Researcher: Which surface of the target does this nanobody cover?

Modeller: Mostly a set of strands, with neighbouring loops and a short helical stretch, on a clan AA aspartic protease from Armatimonas sp., possibly one domain of a larger protein. The structures and binding effects here are all predictions from scoring modelled interfaces, not measurements.

Researcher: The target sequence is: MRISGSVSALSAEVTLSLVLSAGNRRDVAFVVDTGFLGALALPEADLERLGWRVFGQTEATLADGSSCTTLVYEARVAWGEGVLRVAALAMGDRPLLGTALLEECHLGIDFTEGGTVQITPLTR

The starting nanobody is: QVQLVESGGGLVQAGGSLRLSCAASGFTRRTYFLYWYRQAPGKEREWVAAIDYIFGVTEYADSVKGRFTISRDNAKNTVYLQMNSLKPEDTAVYYCYVPGNGGYWGQGTQVTVSA

Numbering runs sequentially along each chain, with no antibody scheme. How do they meet?

Modeller: In the binder's CDR1, R29 and R30 reach target E103, while F33 lies across target F55, E74 and R85 through A87. CDR2 gathers around target F55, and CDR3 runs beside target V83 and R85. Each step is compared with the working design, the best so far.

Researcher: What does I54->R + P99->E do, in CDR2 and CDR3?

Modeller: The modelled interaction gets much weaker, with no reliable pose. Binder I54 originally rests on target A39 and A100, and P99 on target R85. Charges may suit these packing roles poorly, but the two effects cannot be separated.

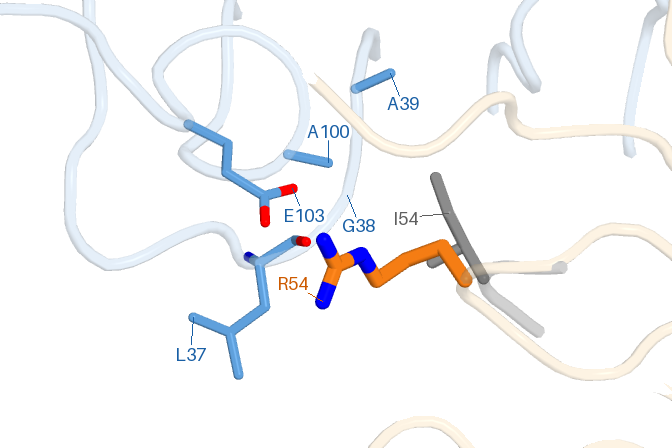
I54->R near target A39 and A100, with the old side chain gray, the new one orange and target residues blue. The close-ups each come from a single predicted structure, whose polar contacts are dashed; the description keeps to bonds found in a majority of the models.

Researcher: And R29->S, in CDR1?

Modeller: It is expected to hurt badly, and the pose becomes uncertain. The binder's long arginine lies against target W79, L101 and E103, and serine is probably too short to cover them.

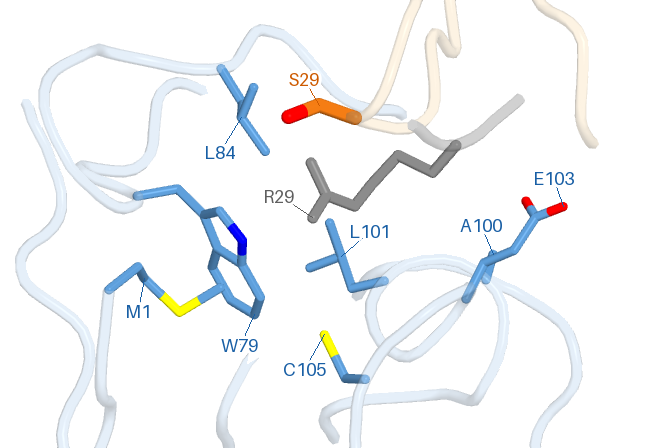
R29->S laid onto the earlier pose, near target W79, L101 and E103.

Researcher: What about T31->N + D52->R + G100->K, one in each CDR?

Modeller: The modelled interaction weakens sharply, leaving no trustworthy pose. Beforehand, binder T31 touches target A100, D52 meets target F55, and G100 grazes target V83 and R85. Two long, positive side chains could crowd the interface, though no single replacement can be blamed.

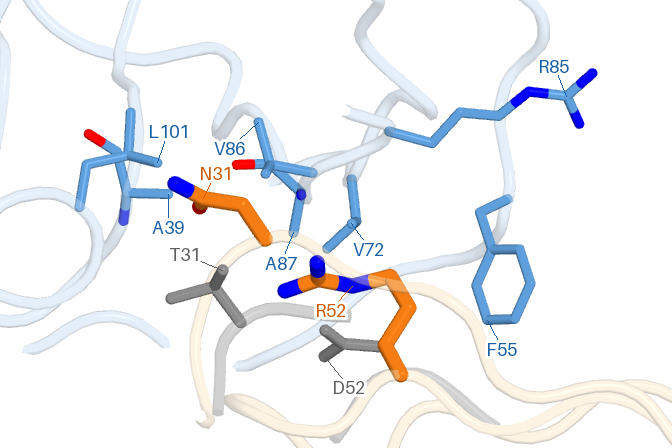
T31->N and D52->R laid onto the earlier pose, near target F55, V86 and A87.

Researcher: How does R30->F fare in CDR1?

Modeller: It is expected to hurt greatly, and no dependable pose emerges. Binder R30 makes a salt bridge and a backbone hydrogen bond with target E103. Phenylalanine offers that carboxylate no opposite charge.

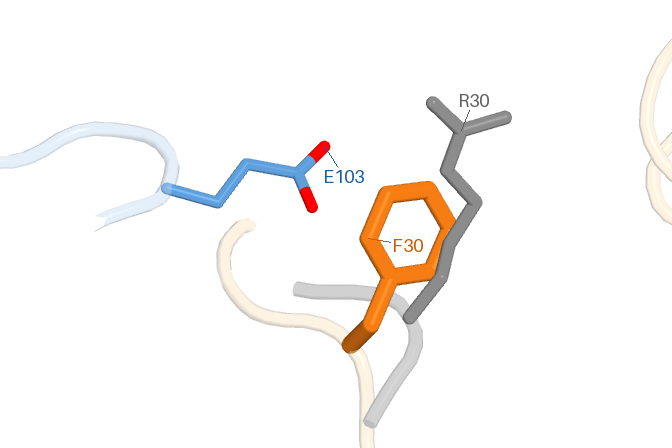
R30->F beside target E103.

Researcher: And the more polar R30->H?

Modeller: The modelled interaction is again far weaker, with the pose unresolved. Histidine is shorter than arginine and mostly neutral, so it is probably a poor substitute beside target E103.

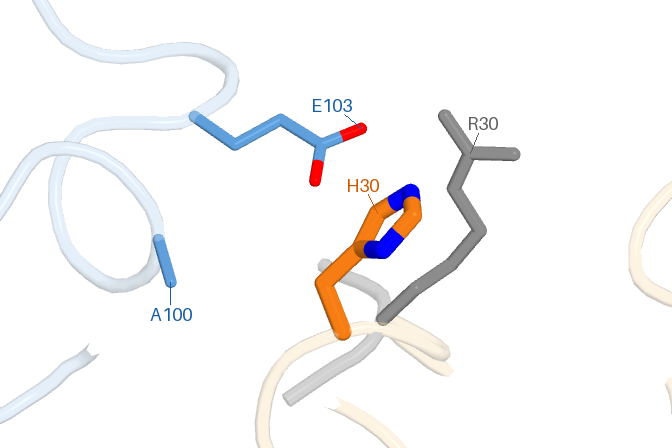
R30->H near target A100 and E103.

Researcher: What comes of R30->D + F33->Y, both in CDR1?

Modeller: A large weakening is predicted, without a convincing pose. Aspartate could repel target E103, while tyrosine adds a hydroxyl where binder F33 already fits against several target strand residues. Either could be responsible.

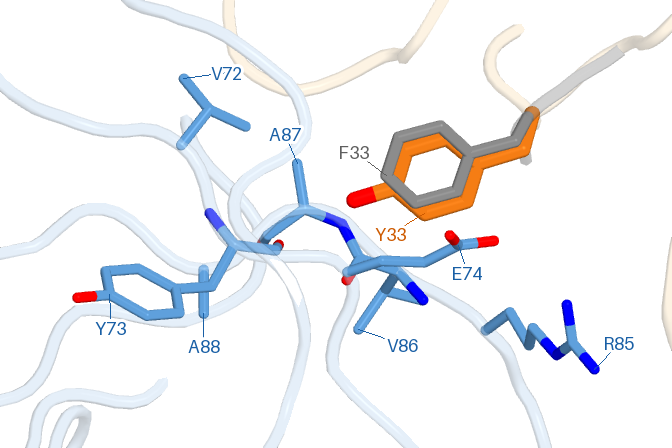
F33->Y laid onto the earlier pose, near target E74, R85, V86 and A87.

Researcher: How about R30->G + N101->L, in CDR1 and CDR3?

Modeller: The modelled interaction gets weaker, though a pose survives. Binder G30 gives up arginine's bonds to target E103 and only brushes target L84. Binder L101 leans on that same leucine, in place of asparagine's backbone hydrogen bond with target V83. CDR1 also rearranges, with Y32 reaching target V86 and A100, but the new contacts apparently fail to compensate.

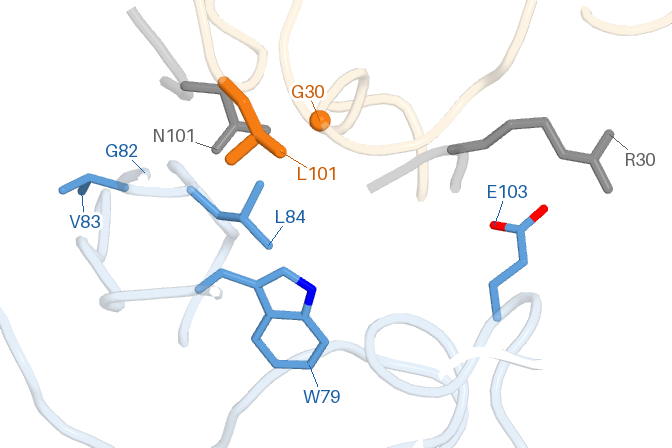
N101->L and R30->G near target V83, L84 and E103.

Researcher: What happens with T31->R + D52->E + N101->D, across all three CDRs?

Modeller: The modelled interaction gets stronger, and this becomes the working design. Binder E52, one methylene longer than aspartate, keeps target F55 and also reaches A87. Binder D101 hydrogen-bonds to the target V83 backbone through its side chain. Binder R31 leaves target A100 and only skims L84, while Y32 gains target V86 and a hydrogen bond to the A100 backbone. This step alone cannot divide the credit.

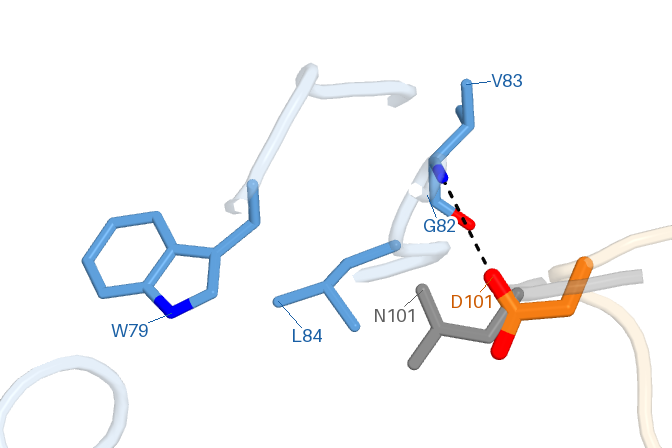
N101->D near target G82, V83 and L84.

Researcher: From there, Y32->Q + G100->D, in CDR1 and CDR3?

Modeller: The pair is expected to help, and both are carried forward. Binder Q32 stays against target V86, but hydrogen-bonds to the backbone of target A87 instead of A100. Where glycine made little contact, binder D100 rests on target L84 and bonds to the R85 backbone. Polar side chains seem well suited to this strand's exposed backbone. Meanwhile, binder R30 trades its salt bridge for contact with target W79, L84 and L101, so that bridge appears dispensable here.

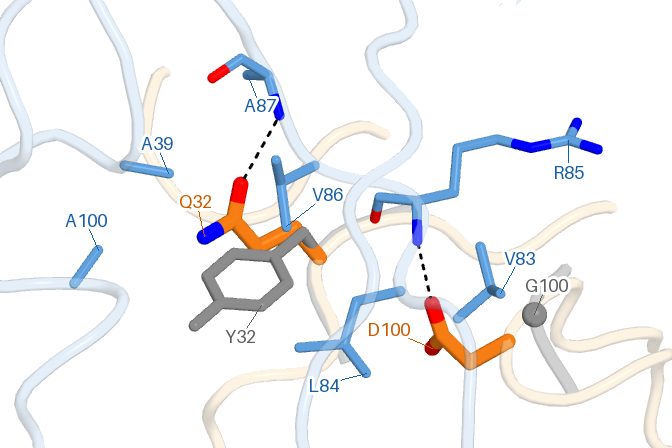
Y32->Q and G100->D along target L84, R85, V86 and A87.

Researcher: What does P99->E + D100->N + D101->L do to CDR3?

Modeller: It makes the modelled interaction weaker. Binder E99 gains a salt bridge to target R85, and L101 contacts target W79, G82 and L84. However, the side-chain hydrogen bonds from binder positions 100 and 101 to the target backbone disappear, which may outweigh those gains.

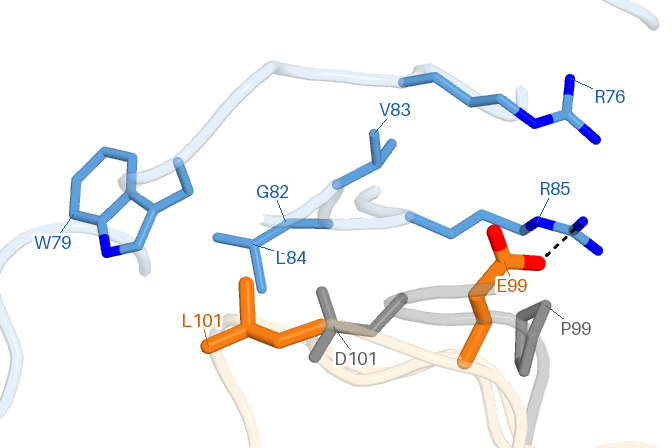
D101->L and P99->E near target W79, V83, L84 and R85.

Researcher: And D101->L alone?

Modeller: That is expected to hurt. Binder L101 keeps the backbone-to-backbone bond with target V83 and touches G82 and L84, but cannot make aspartate's side-chain hydrogen bond. That bond seems worth more than the hydrophobic contact.

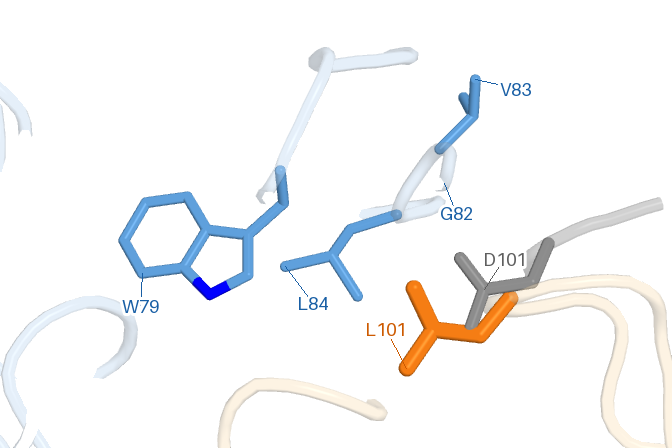
D101->L near target G82, V83 and L84.

Researcher: What about P99->E by itself?

Modeller: The modelled interaction becomes much weaker. Binder E99 forms a salt bridge with target R85, yet D100 and D101 lose their side-chain bonds to the target backbone. Proline's rigidity may hold the loop where those bonds can form. The drop exceeds that of the triple replacement containing it, so the effects do not simply add.

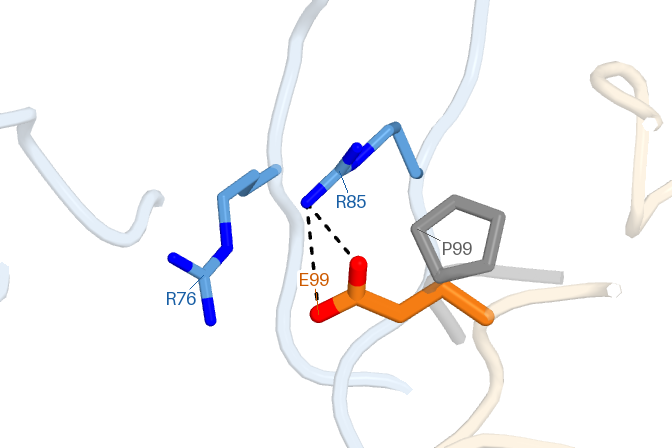
P99->E near target R76 and R85.

Researcher: How does R30->F + V57->I + P99->E come out, with one in each CDR?

Modeller: It is expected to hurt substantially. Binder I57 adds target T58 and V72 to its contact with F55, and E99 pairs with target R76 and R85. But binder F30 loses arginine's packing against target W79, L84 and L101, and binder E59 loses its salt bridge to target R53. The other two replacements each carry a predicted penalty alone, so I57's own effect stays unknown.

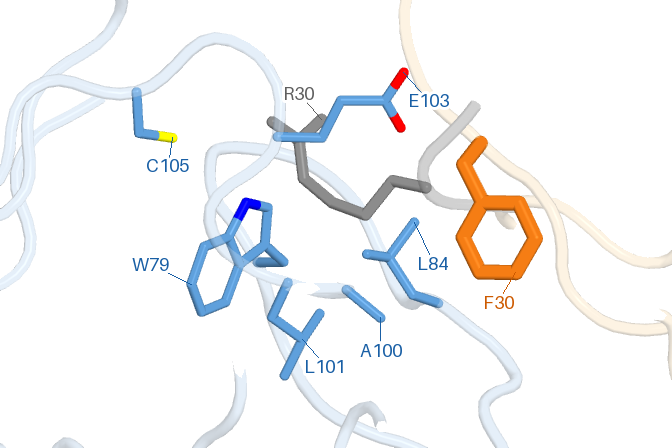
R30->F near target W79, L84, L101 and E103.

Researcher: And E52->D, restoring the original CDR2 residue?

Modeller: The modelled interaction weakens greatly. Binder D52 still touches target F55 but no longer reaches A87. The charge is unchanged, so glutamate's extra length is the likely advantage.

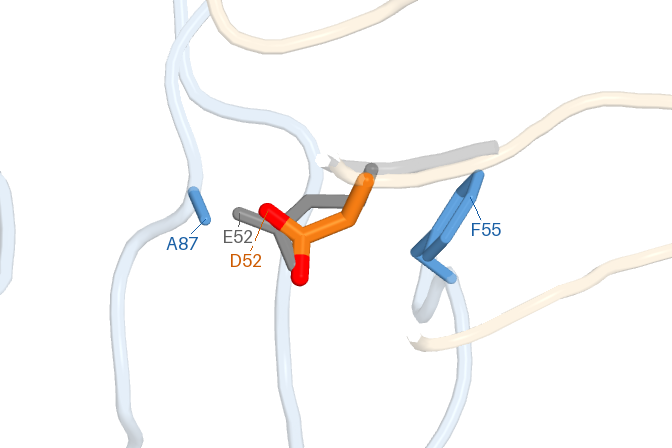
E52->D beside target F55 and A87.

Researcher: What follows from E52->D + F55->Y + P99->E, in CDR2 and CDR3?

Modeller: Together they are expected to hurt heavily. Binder D52 hardly meets target F55, and binder Y55 keeps target A87 and L89 but loses T58. Despite binder E99's salt bridge to target R85, D100 and D101 each lose a hydrogen bond to the strand. The tyrosine cannot be judged separately in this company.

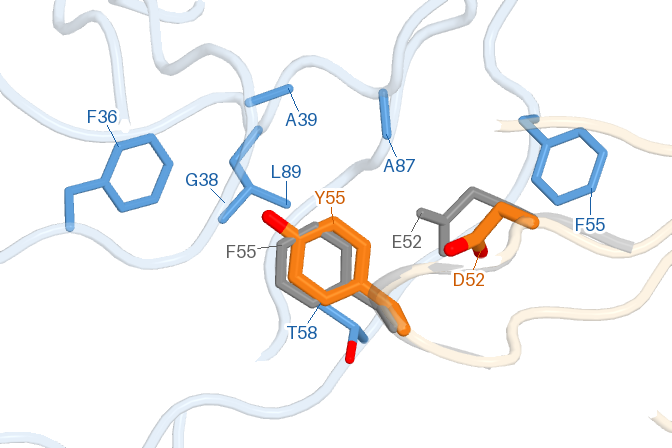
F55->Y and E52->D near target F55, T58, A87 and L89.

Researcher: And E52->D + P99->Y, in the same two loops?

Modeller: The modelled interaction ends up far weaker. Binder Y99 adds target V83 to proline's contact with R85, but D52 again falls short of target A87, and binder R30 comes away from target W79, L84 and L101. Shortening binder residue 52 could account for the result, leaving tyrosine's role unclear.

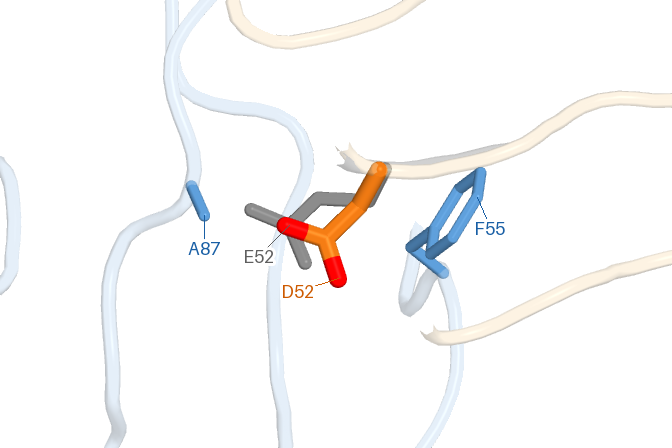
E52->D next to target F55 and A87.

Researcher: What does L34->M do in CDR1?

Modeller: It is expected to help, and joins the working design. Neither side chain makes lasting contact with the target. Elsewhere, binder R30 exchanges its packing on target W79, L84 and L101 for the E103 salt bridge, and binder F55 gains target G38. Methionine might adjust the loops from within, but the contacts do not really explain the gain.

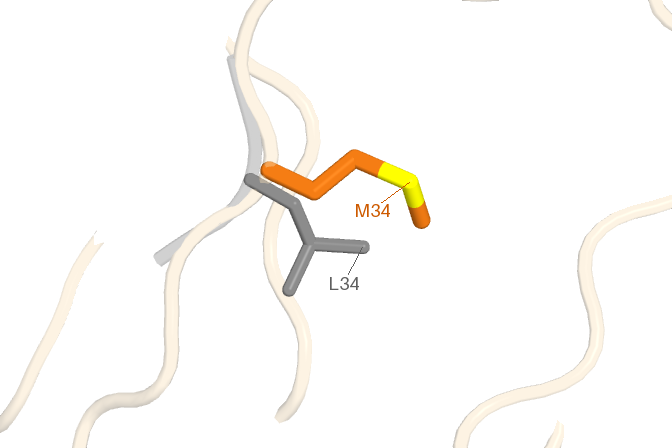
L34->M, with no target residue close enough to be drawn.

Researcher: On that background, what about P99->E + D101->L in CDR3?

Modeller: The modelled interaction gets considerably weaker. Binder E99 pairs with target R85, and L101 touches target W79, G82 and L84. However, the hydrogen bonds to target V83 vanish, binder D100 lets go of target L84 and R85, and R30 loses its salt bridge. Again, new contacts appear unable to replace bonds along the strand.

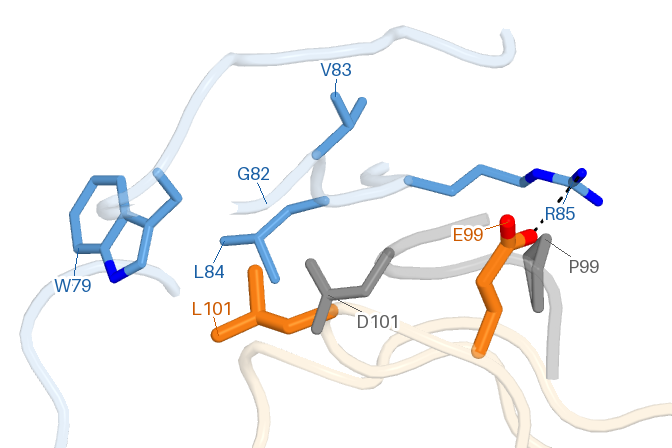
D101->L and P99->E beside target G82, V83, L84 and R85.

Researcher: Which design comes out best overall?

Modeller: The one carrying T31->R + Y32->Q + L34->M + D52->E + G100->D + N101->D. It has a confidently modelled interface and a predicted interaction far stronger than the starting design's.

Its sequence is: QVQLVESGGGLVQAGGSLRLSCAASGFTRRRQFMYWYRQAPGKEREWVAAIEYIFGVTEYADSVKGRFTISRDNAKNTVYLQMNSLKPEDTAVYYCYVPDDGGYWGQGTQVTVSA

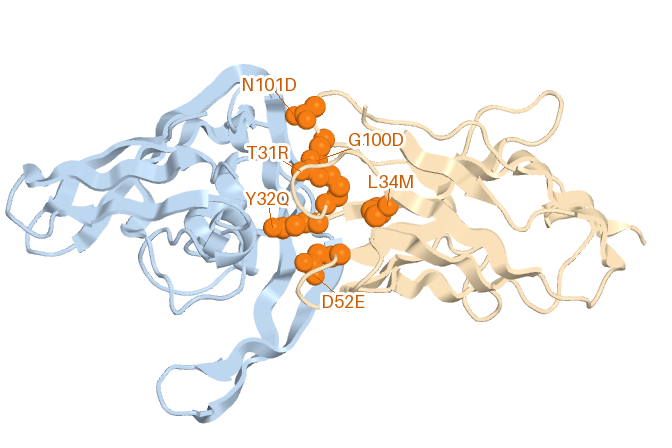
The whole final complex, target pale blue and binder pale orange, with side chains that differ from the start as orange spheres.

Researcher: So what does this target want from a binder?

Modeller: The predictions favor polar side chains that hydrogen-bond to the target backbone from V83 to A87. Binder D101, D100 and Q32 do this, although only D101 is examined singly, and P99 probably positions the two aspartates. Around target F55 and A87, the preferred arrangement has binder F33 covering the surface and E52 long enough to reach both. Binder I54 and F55 supply further hydrophobic contact, while Y35 bonds to target E74 and R85, and E59 pairs with target R53. Near target E103, the models favor arginines at binder positions 29 and 30, and methionine is preferred at 34, away from the interface.

The predictions argue against serine at binder position 29, phenylalanine or histidine at 30, aspartate at 52, glutamate at 99 and leucine at 101. Here, an added salt bridge or hydrophobic contact is expected to be a poor trade when it costs hydrogen bonds to the target's strand.